# Side-chain preferences of a nanobody directed at a bacterial HEPN domain

The target was a bacterial HEPN domain-containing protein, possibly represented by just one of its domains. The site was a largely helical surface on which aromatic and aliphatic side chains lay among glutamates and lysines.

Target sequence: MHDVNKDMELSRYRFSLAEETYKSAKMCFDNGFYRDCINRSYYAVFYGVRAVLALESIDFKRHKDVVAHFNKEFVATGKFPGEMGRRLARLKMKREESDYNDFFIASADEAKAQLESVEYILPLIGKYLEACNPKIHEYNDL

Starting nanobody (VHH) sequence: QVQLQESGGGLVQAGGSLRLSCAASGNTFGLIYKGWYRQAPGKEREFVAAIFDNGNADYADSVKGRFTISRDNAKNTVYLQMNSLKPEDTAVYYCASGFGRYWGQGTQVTVSS

Here is the predicted structure of the unmutated complex.
Amino acid sequence: MHDVNKDMELSRYRFSLAEETYKSAKMCFDNGFYRDCINRSYYAVFYGVRAVLALESIDFKRHKDVVAHFNKEFVATGKFPGEMGRRLARLKMKREESDYNDFFIASADEAKAQLESVEYILPLIGKYLEACNPKIHEYNDL
Amino acid sequence: QVQLQESGGGLVQAGGSLRLSCAASGNTFGLIYKGWYRQAPGKEREFVAAIFDNGNADYADSVKGRFTISRDNAKNTVYLQMNSLKPEDTAVYYCASGFGRYWGQGTQVTVSS
Repeated sequence: MHDVNKDMELSRYRFSLAEETYKSAKMCFDNGFYRDCINRSYYAVFYGVRAVLALESIDFKRHKDVVAHFNKEFVATGKFPGEMGRRLARLKMKREESDYNDFFIASADEAKAQLESVEYILPLIGKYLEACNPKIHEYNDL
Repeated sequence: QVQLQESGGGLVQAGGSLRLSCAASGNTFGLIYKGWYRQAPGKEREFVAAIFDNGNADYADSVKGRFTISRDNAKNTVYLQMNSLKPEDTAVYYCASGFGRYWGQGTQVTVSS
């Protein structure tokens, strides 16, 4: 039997990384570091998506494979709204622009839009993960 | 590393109000999602309300319009204002953070007819 507890631990770890990365994105935005905000916004959602994939023992190495699989198996199937898929695609595109276009100028409006997409996506992922593993005894292991 | 402590529970007549508080302490950096759950005797735990770091709130249909969640980031505290209470709101209310990673001990809310 695949180790369900190991998958849950990895999922929780990845989601905690998503949460920390979101806080970093917000700190970047609040301090006017808009290129960094865009970068951190994408990675926050990316880690959240990988938290979902961990529950199914799925571990792609390439960003494109992670995003494509998620869109195919979770968004297209209705487990998550179509709007999540559109926002994920835009987050990925904007991060690529900010990383690889030497003339990219990160505006406050664009950074805020990407941050808002994280704030739309992460609660949906969190609710999904909670529904998959909602047991009280796991809450009290502290 | 995170401790959550609820307060404000008690006995109240139907139609009354209570305000629950949940103070968080410890390493709170990653606590961007805070919420309230409740569990009545013999029933599964159910979602009540949650608030995200940016102030966006979500509510179970059964409490919409009657309950309001809010937060005070300076105090690392979230509040649940419960108005127009009904006997079916009787439950132990749990504060949770990290999408269920951290839980408080629970506080009893009892609504009498």

All structures and binding outcomes here were computed, with no experimental measurement behind them. Residues are numbered sequentially along each chain rather than by an antibody scheme, and mutations always refer to the binder.

In the starting model, binder residues I32 in CDR1 and F52 in CDR2 met target Y22, while F99 in CDR3 lay against target F15, P123 and G126. Each design was made from the running best, initially this nanobody, and compared with it.

## 1. F29K+D53Y+R101W

The F29K+D53Y+R101W variant was predicted to bind more strongly and became the running best. In CDR2, D53 had touched target Y22 and formed salt bridges with K23 and K26; tyrosine instead rested against all three, its ring suiting the hydrocarbon stems of the lysines. In CDR1, K29 still touched target E20 but now met K23 through a backbone hydrogen bond. In CDR3, W101 replaced a scarcely engaged arginine and reached target M8 and R12. The binder also shifted, and this design alone could not apportion the gain.

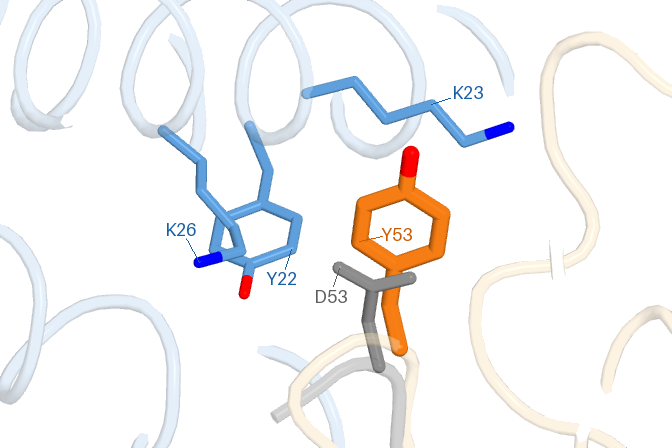
D53Y beside target Y22, K23 and K26, with the old side chain gray, the new one orange and target residues blue. Each close-up shows one of several predicted models, with close polar atoms joined by dashes; the discussion ignores those that don't recur across predictions.

## 2. G98S

In the G98S variant, predicted recognition of the target was better, and the mutation was carried forward. This CDR3 glycine had only grazed target R12, whereas serine hydrogen-bonded to target E19. The gain probably came from offering the carboxylate a hydroxyl with little added bulk. Neighbouring binder F99 also gained contact with target E130.

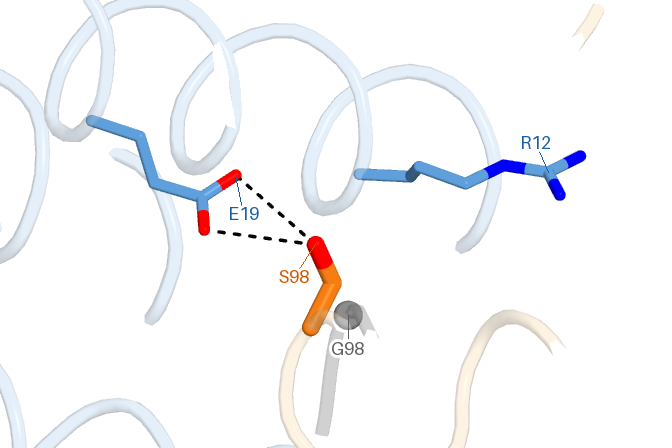
G98S with target R12 and E19.

## 3. K29Y

For K29Y, the computed call was worse, and lysine stayed. Tyrosine touched target S16 and E20, but the backbone hydrogen bonds from binder positions 29 and 30 to target K23 disappeared. The ring seemingly disturbed CDR1 backbone contacts worth more than its added packing.

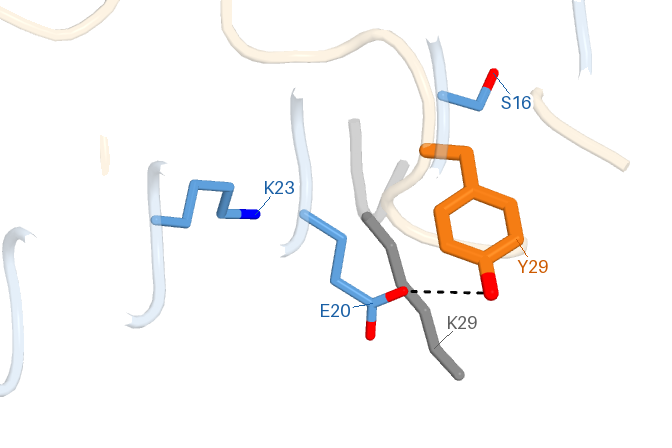
K29Y with target S16, E20 and K23.

## 4. F99E

With F99E, the modelled hold on the target loosened greatly, and the mutation was dropped. Phenylalanine had spanned target F15, P123, G126, K127 and E130, whereas glutamate reached only target F15 and L129. A helical glycine leaves room for a flat ring, and substituting a carboxylate probably sacrificed that fit while placing charge on a largely nonpolar patch.

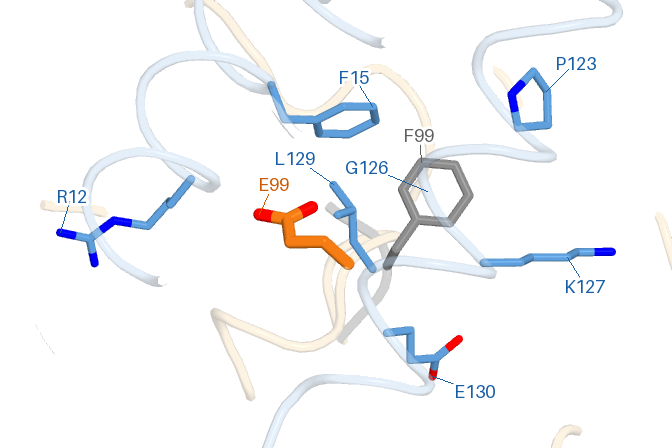
F99E among target F15, P123, G126, K127, L129 and E130.

## 5. Y33R+F99E+W101R

The predicted effect of Y33R+F99E+W101R on binding, judged against the running best, was a large reduction. Y33 in CDR1 had made little contact, but the other mutations removed both CDR3 rings from target F15. The variant could not be placed reliably, leaving its contacts unknown, although F99E alone had already been very costly.

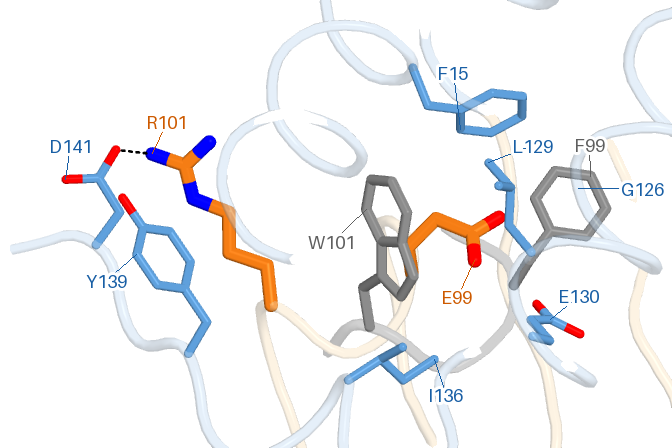
F99E+W101R near target F15, G126, L129, E130 and I136.

## 6. K29Y+Y33R+F99E

The K29Y+Y33R+F99E variant was expected to bind far less strongly and was set aside. Binder R33 formed a salt bridge with target E130 but approached the like-charged K127. Binder E99 lay close to target E19, another likely repulsion, and binder Y29 again lacked the backbone bond to target K23. Two individually harmful mutations obscured the contribution of the arginine.

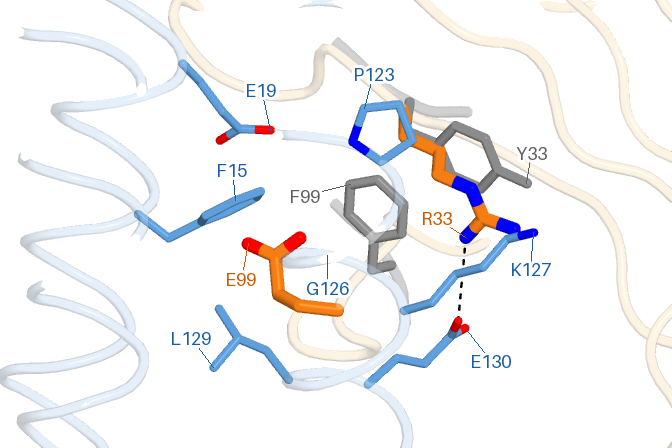
Y33R+F99E with target F15, E19, K127 and E130.

## 7. Y53D

In the Y53D variant, modelled recognition was poorer, so tyrosine remained. Aspartate restored the salt bridges to target K23 and K26 but lost packing against the latter, while binder T28 and G30 lost their backbone bonds to target K23. This reversion isolated one mutation from design 1 and suggested that an aromatic ring served this patch better than a complementary charge, perhaps because exposed salt bridges compete with water.

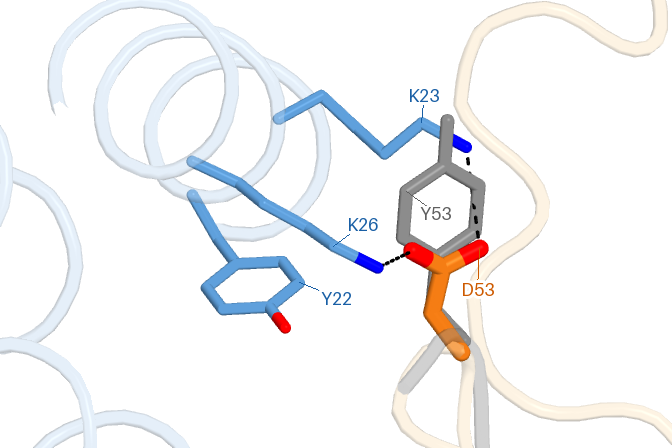
Y53D with target Y22, K23 and K26.

## 8. Y33R+Y53D+F99E

For Y33R+Y53D+F99E, the predicted call was far worse, and the running best stood. Binder R33 paired with target E130, and binder D53 with target K23 and K26. However, binder E99 again approached target E19, and CDR1 lost its backbone bonds to target K23. The added salt bridges apparently could not compensate for these changes and the missing rings.

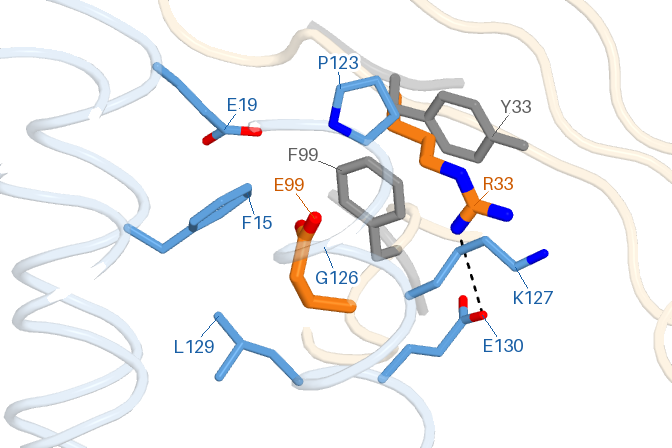
Y33R+F99E amid target F15, E19, L129 and E130.

## 9. Y33R+K34R+W101R

With Y33R+K34R+W101R, the computed hold on the target tightened, and this design became the running best. The binder settled differently, with its R33 lying against target F15 and G126, forming a salt bridge to E130 and making a backbone hydrogen bond to E19. Framework Y37 and F47 gained packing against target E130, and framework E44 paired with target K135.

In exchange, binder K29 largely withdrew, and position 101 gave up target R12, F15 and L129 for a glancing contact with S16. Neither lysine nor arginine at CDR1 position 34 touched the target consistently. Arginine at 33, offering both a long stem and a charged tip, was a plausible source of the gain, but no design isolated it.

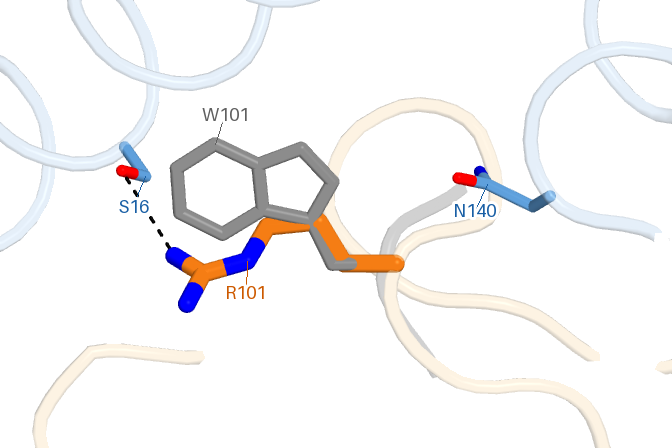
W101R with target S16 and N140, the previous binder superimposed on the new placement.

## 10. K29E+Y53S+G100Y

The effect of K29E+Y53S+G100Y on predicted binding was a large reduction, and none of the mutations was kept. No dependable complex emerged. Binder K29 and G100 had been marginal contacts, whereas binder Y53 had covered target Y22 and K26. Loss of that ring, charge reversal in CDR1 or added bulk in CDR3 could each have contributed.

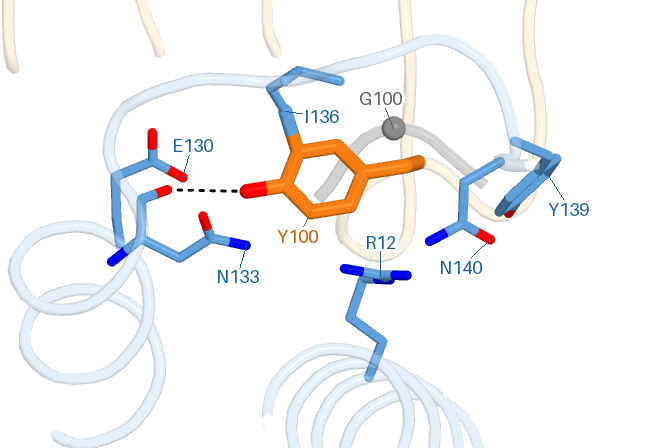
G100Y near target R12, E130, N133, I136, Y139 and N140.

## 11. R33K+F52Y+R101H

The R33K+F52Y+R101H variant was predicted to bind much less strongly and was discarded. Its position on the target was uncertain. Lysine kept the charge of binder R33 but not its branched hydrogen-bonding tip, and F52Y added a hydroxyl to a ring seated among target Y22, E119, L122 and P123. Neither could be separated from the histidine at 101.

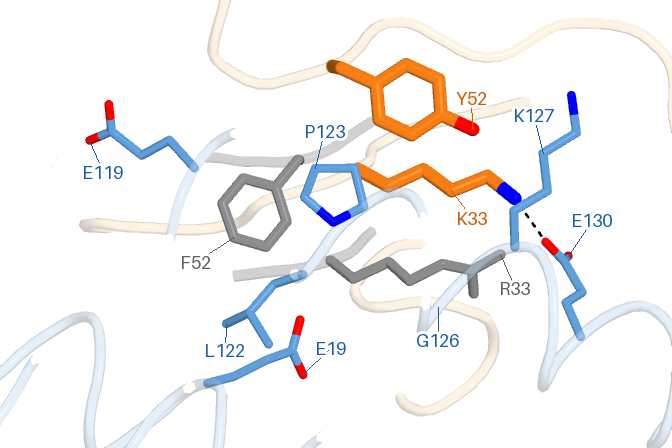
R33K+F52Y with target E19, E119, L122, P123 and E130.

## 12. G30R+S98R+F99N

In the G30R+S98R+F99N variant, computed recognition was far poorer, leaving the running best unchanged. No reliable arrangement was found. The mutations removed the hydroxyl bonded to target E19 and the ring that by now spanned target R12, F15, G126, L129, E130 and I136. Arginines replacing two small residues may also have crowded target E19, despite their opposite charge.

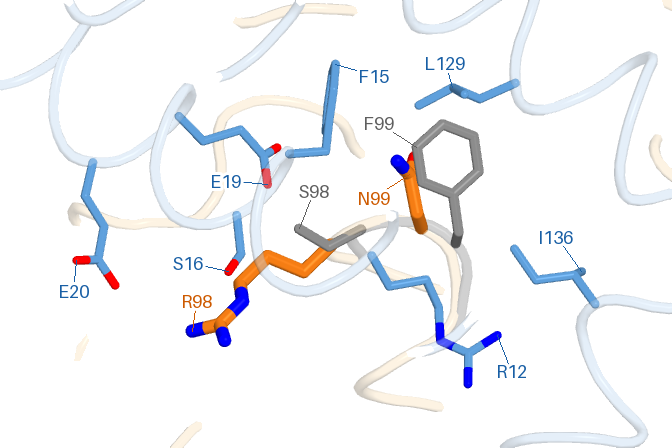
S98R+F99N near target R12, F15, E19 and L129, the variant overlaid on the earlier design's placement.

## 13. R101I

For R101I, the modelled call was far worse, and arginine was retained. Although arginine had only brushed target S16, isoleucine settled against target R12 and the binder moved. CDR1 regained backbone bonds to target K23, but binder R33 lost its contacts with target F15 and E19, and framework Y37 its packing against target E130. The local contacts did not explain so large a loss; position 101 may have influenced how the whole binder sat.

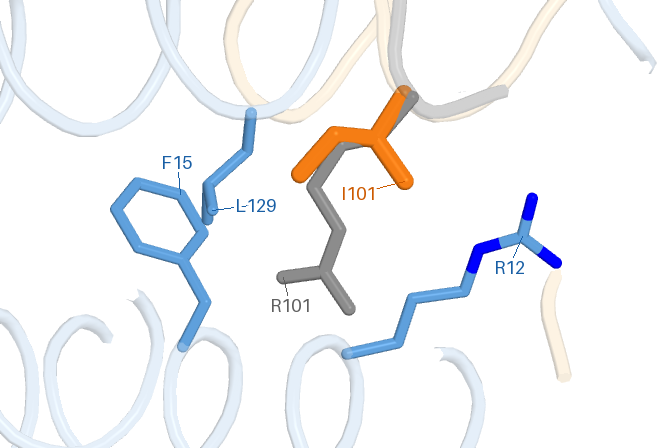
R101I with target R12, F15 and L129, the previous binder superimposed on the new placement.

## 14. G30S+I32L+D58G

With G30S+I32L+D58G, the predicted hold loosened sharply, and the design was not kept. Its contacts could not be assigned with confidence. Binder I32 had fitted against target E19, Y22 and K23, and D58 in CDR2 had formed a salt bridge with target K127. Altered branching, the lost charge and reduced flexibility at binder position 30 were all possible causes.

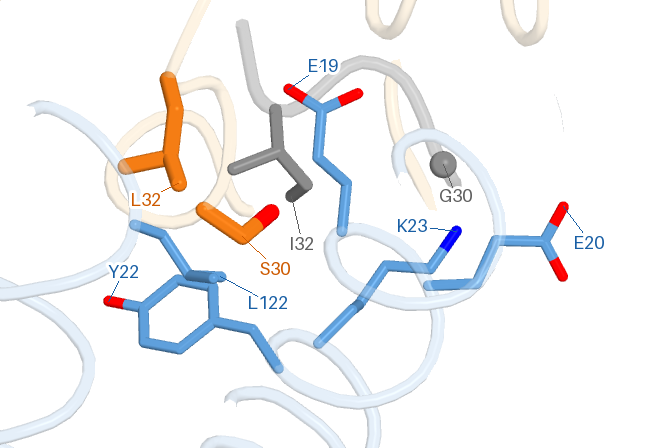
G30S+I32L with target E19, E20, Y22, K23 and L122.

## 15. R33K+Y53F+N54K

The expected effect of R33K+Y53F+N54K on binding was a large reduction, and the running best stood. No trustworthy geometry was obtained. N54 in CDR2 had touched target E119, so lysine might have seemed complementary, but it came with loss of the hydroxyl at binder position 53 and the arginine at 33. R33K also appeared in design 11, which made it a suspect without establishing its role.

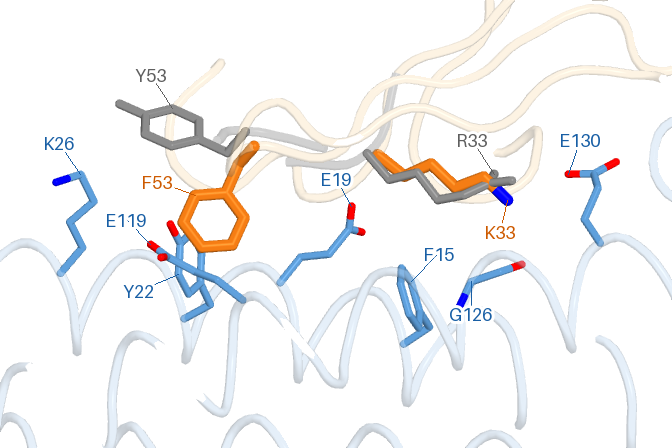
R33K+Y53F with target F15, Y22, K26 and E130, the variant overlaid on the earlier design's placement.

## The resulting interface

Design 9 was the best overall, with predicted binding far better than at the start. It carried F29K+Y33R+K34R+D53Y+G98S, position 101 having returned to arginine.

Final sequence: QVQLQESGGGLVQAGGSLRLSCAASGNTKGLIRRGWYRQAPGKEREFVAAIFYNGNADYADSVKGRFTISRDNAKNTVYLQMNSLKPEDTAVYYCASSFGRYWGQGTQVTVSS

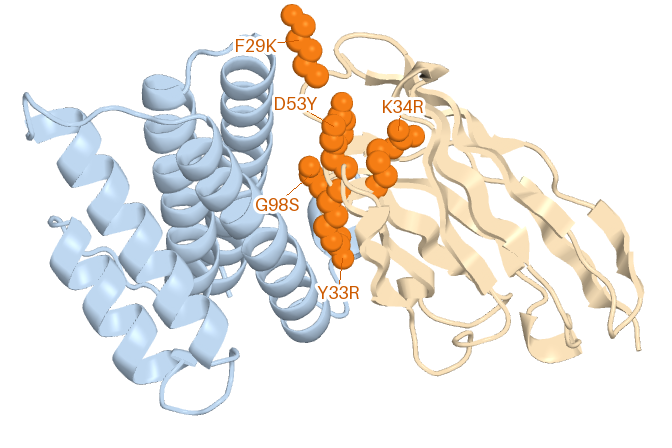
The final complex, with the target pale blue, the binder pale orange and side chains differing from the start as orange spheres.

Judged by single mutations, the predictions favored a binder with phenylalanine at 99 over target F15 and G126, tyrosine at 53 against target Y22 and K26, and a small hydrogen-bond donor, serine, at 98 beside target E19. With less direct support, they favored arginine at 33 reaching target E130, hydrophobic side chains at 32 and 52 around target Y22, and aspartate at 58 facing target K127.

They disfavored acids in place of the rings at 53 and 99, tyrosine at 29 and isoleucine at 101, even though the arginine there made little contact. Overall, the modelled target preferred ring packing on its helices, supplemented by well-placed polar bonds, to extra salt bridges gained at the expense of that packing.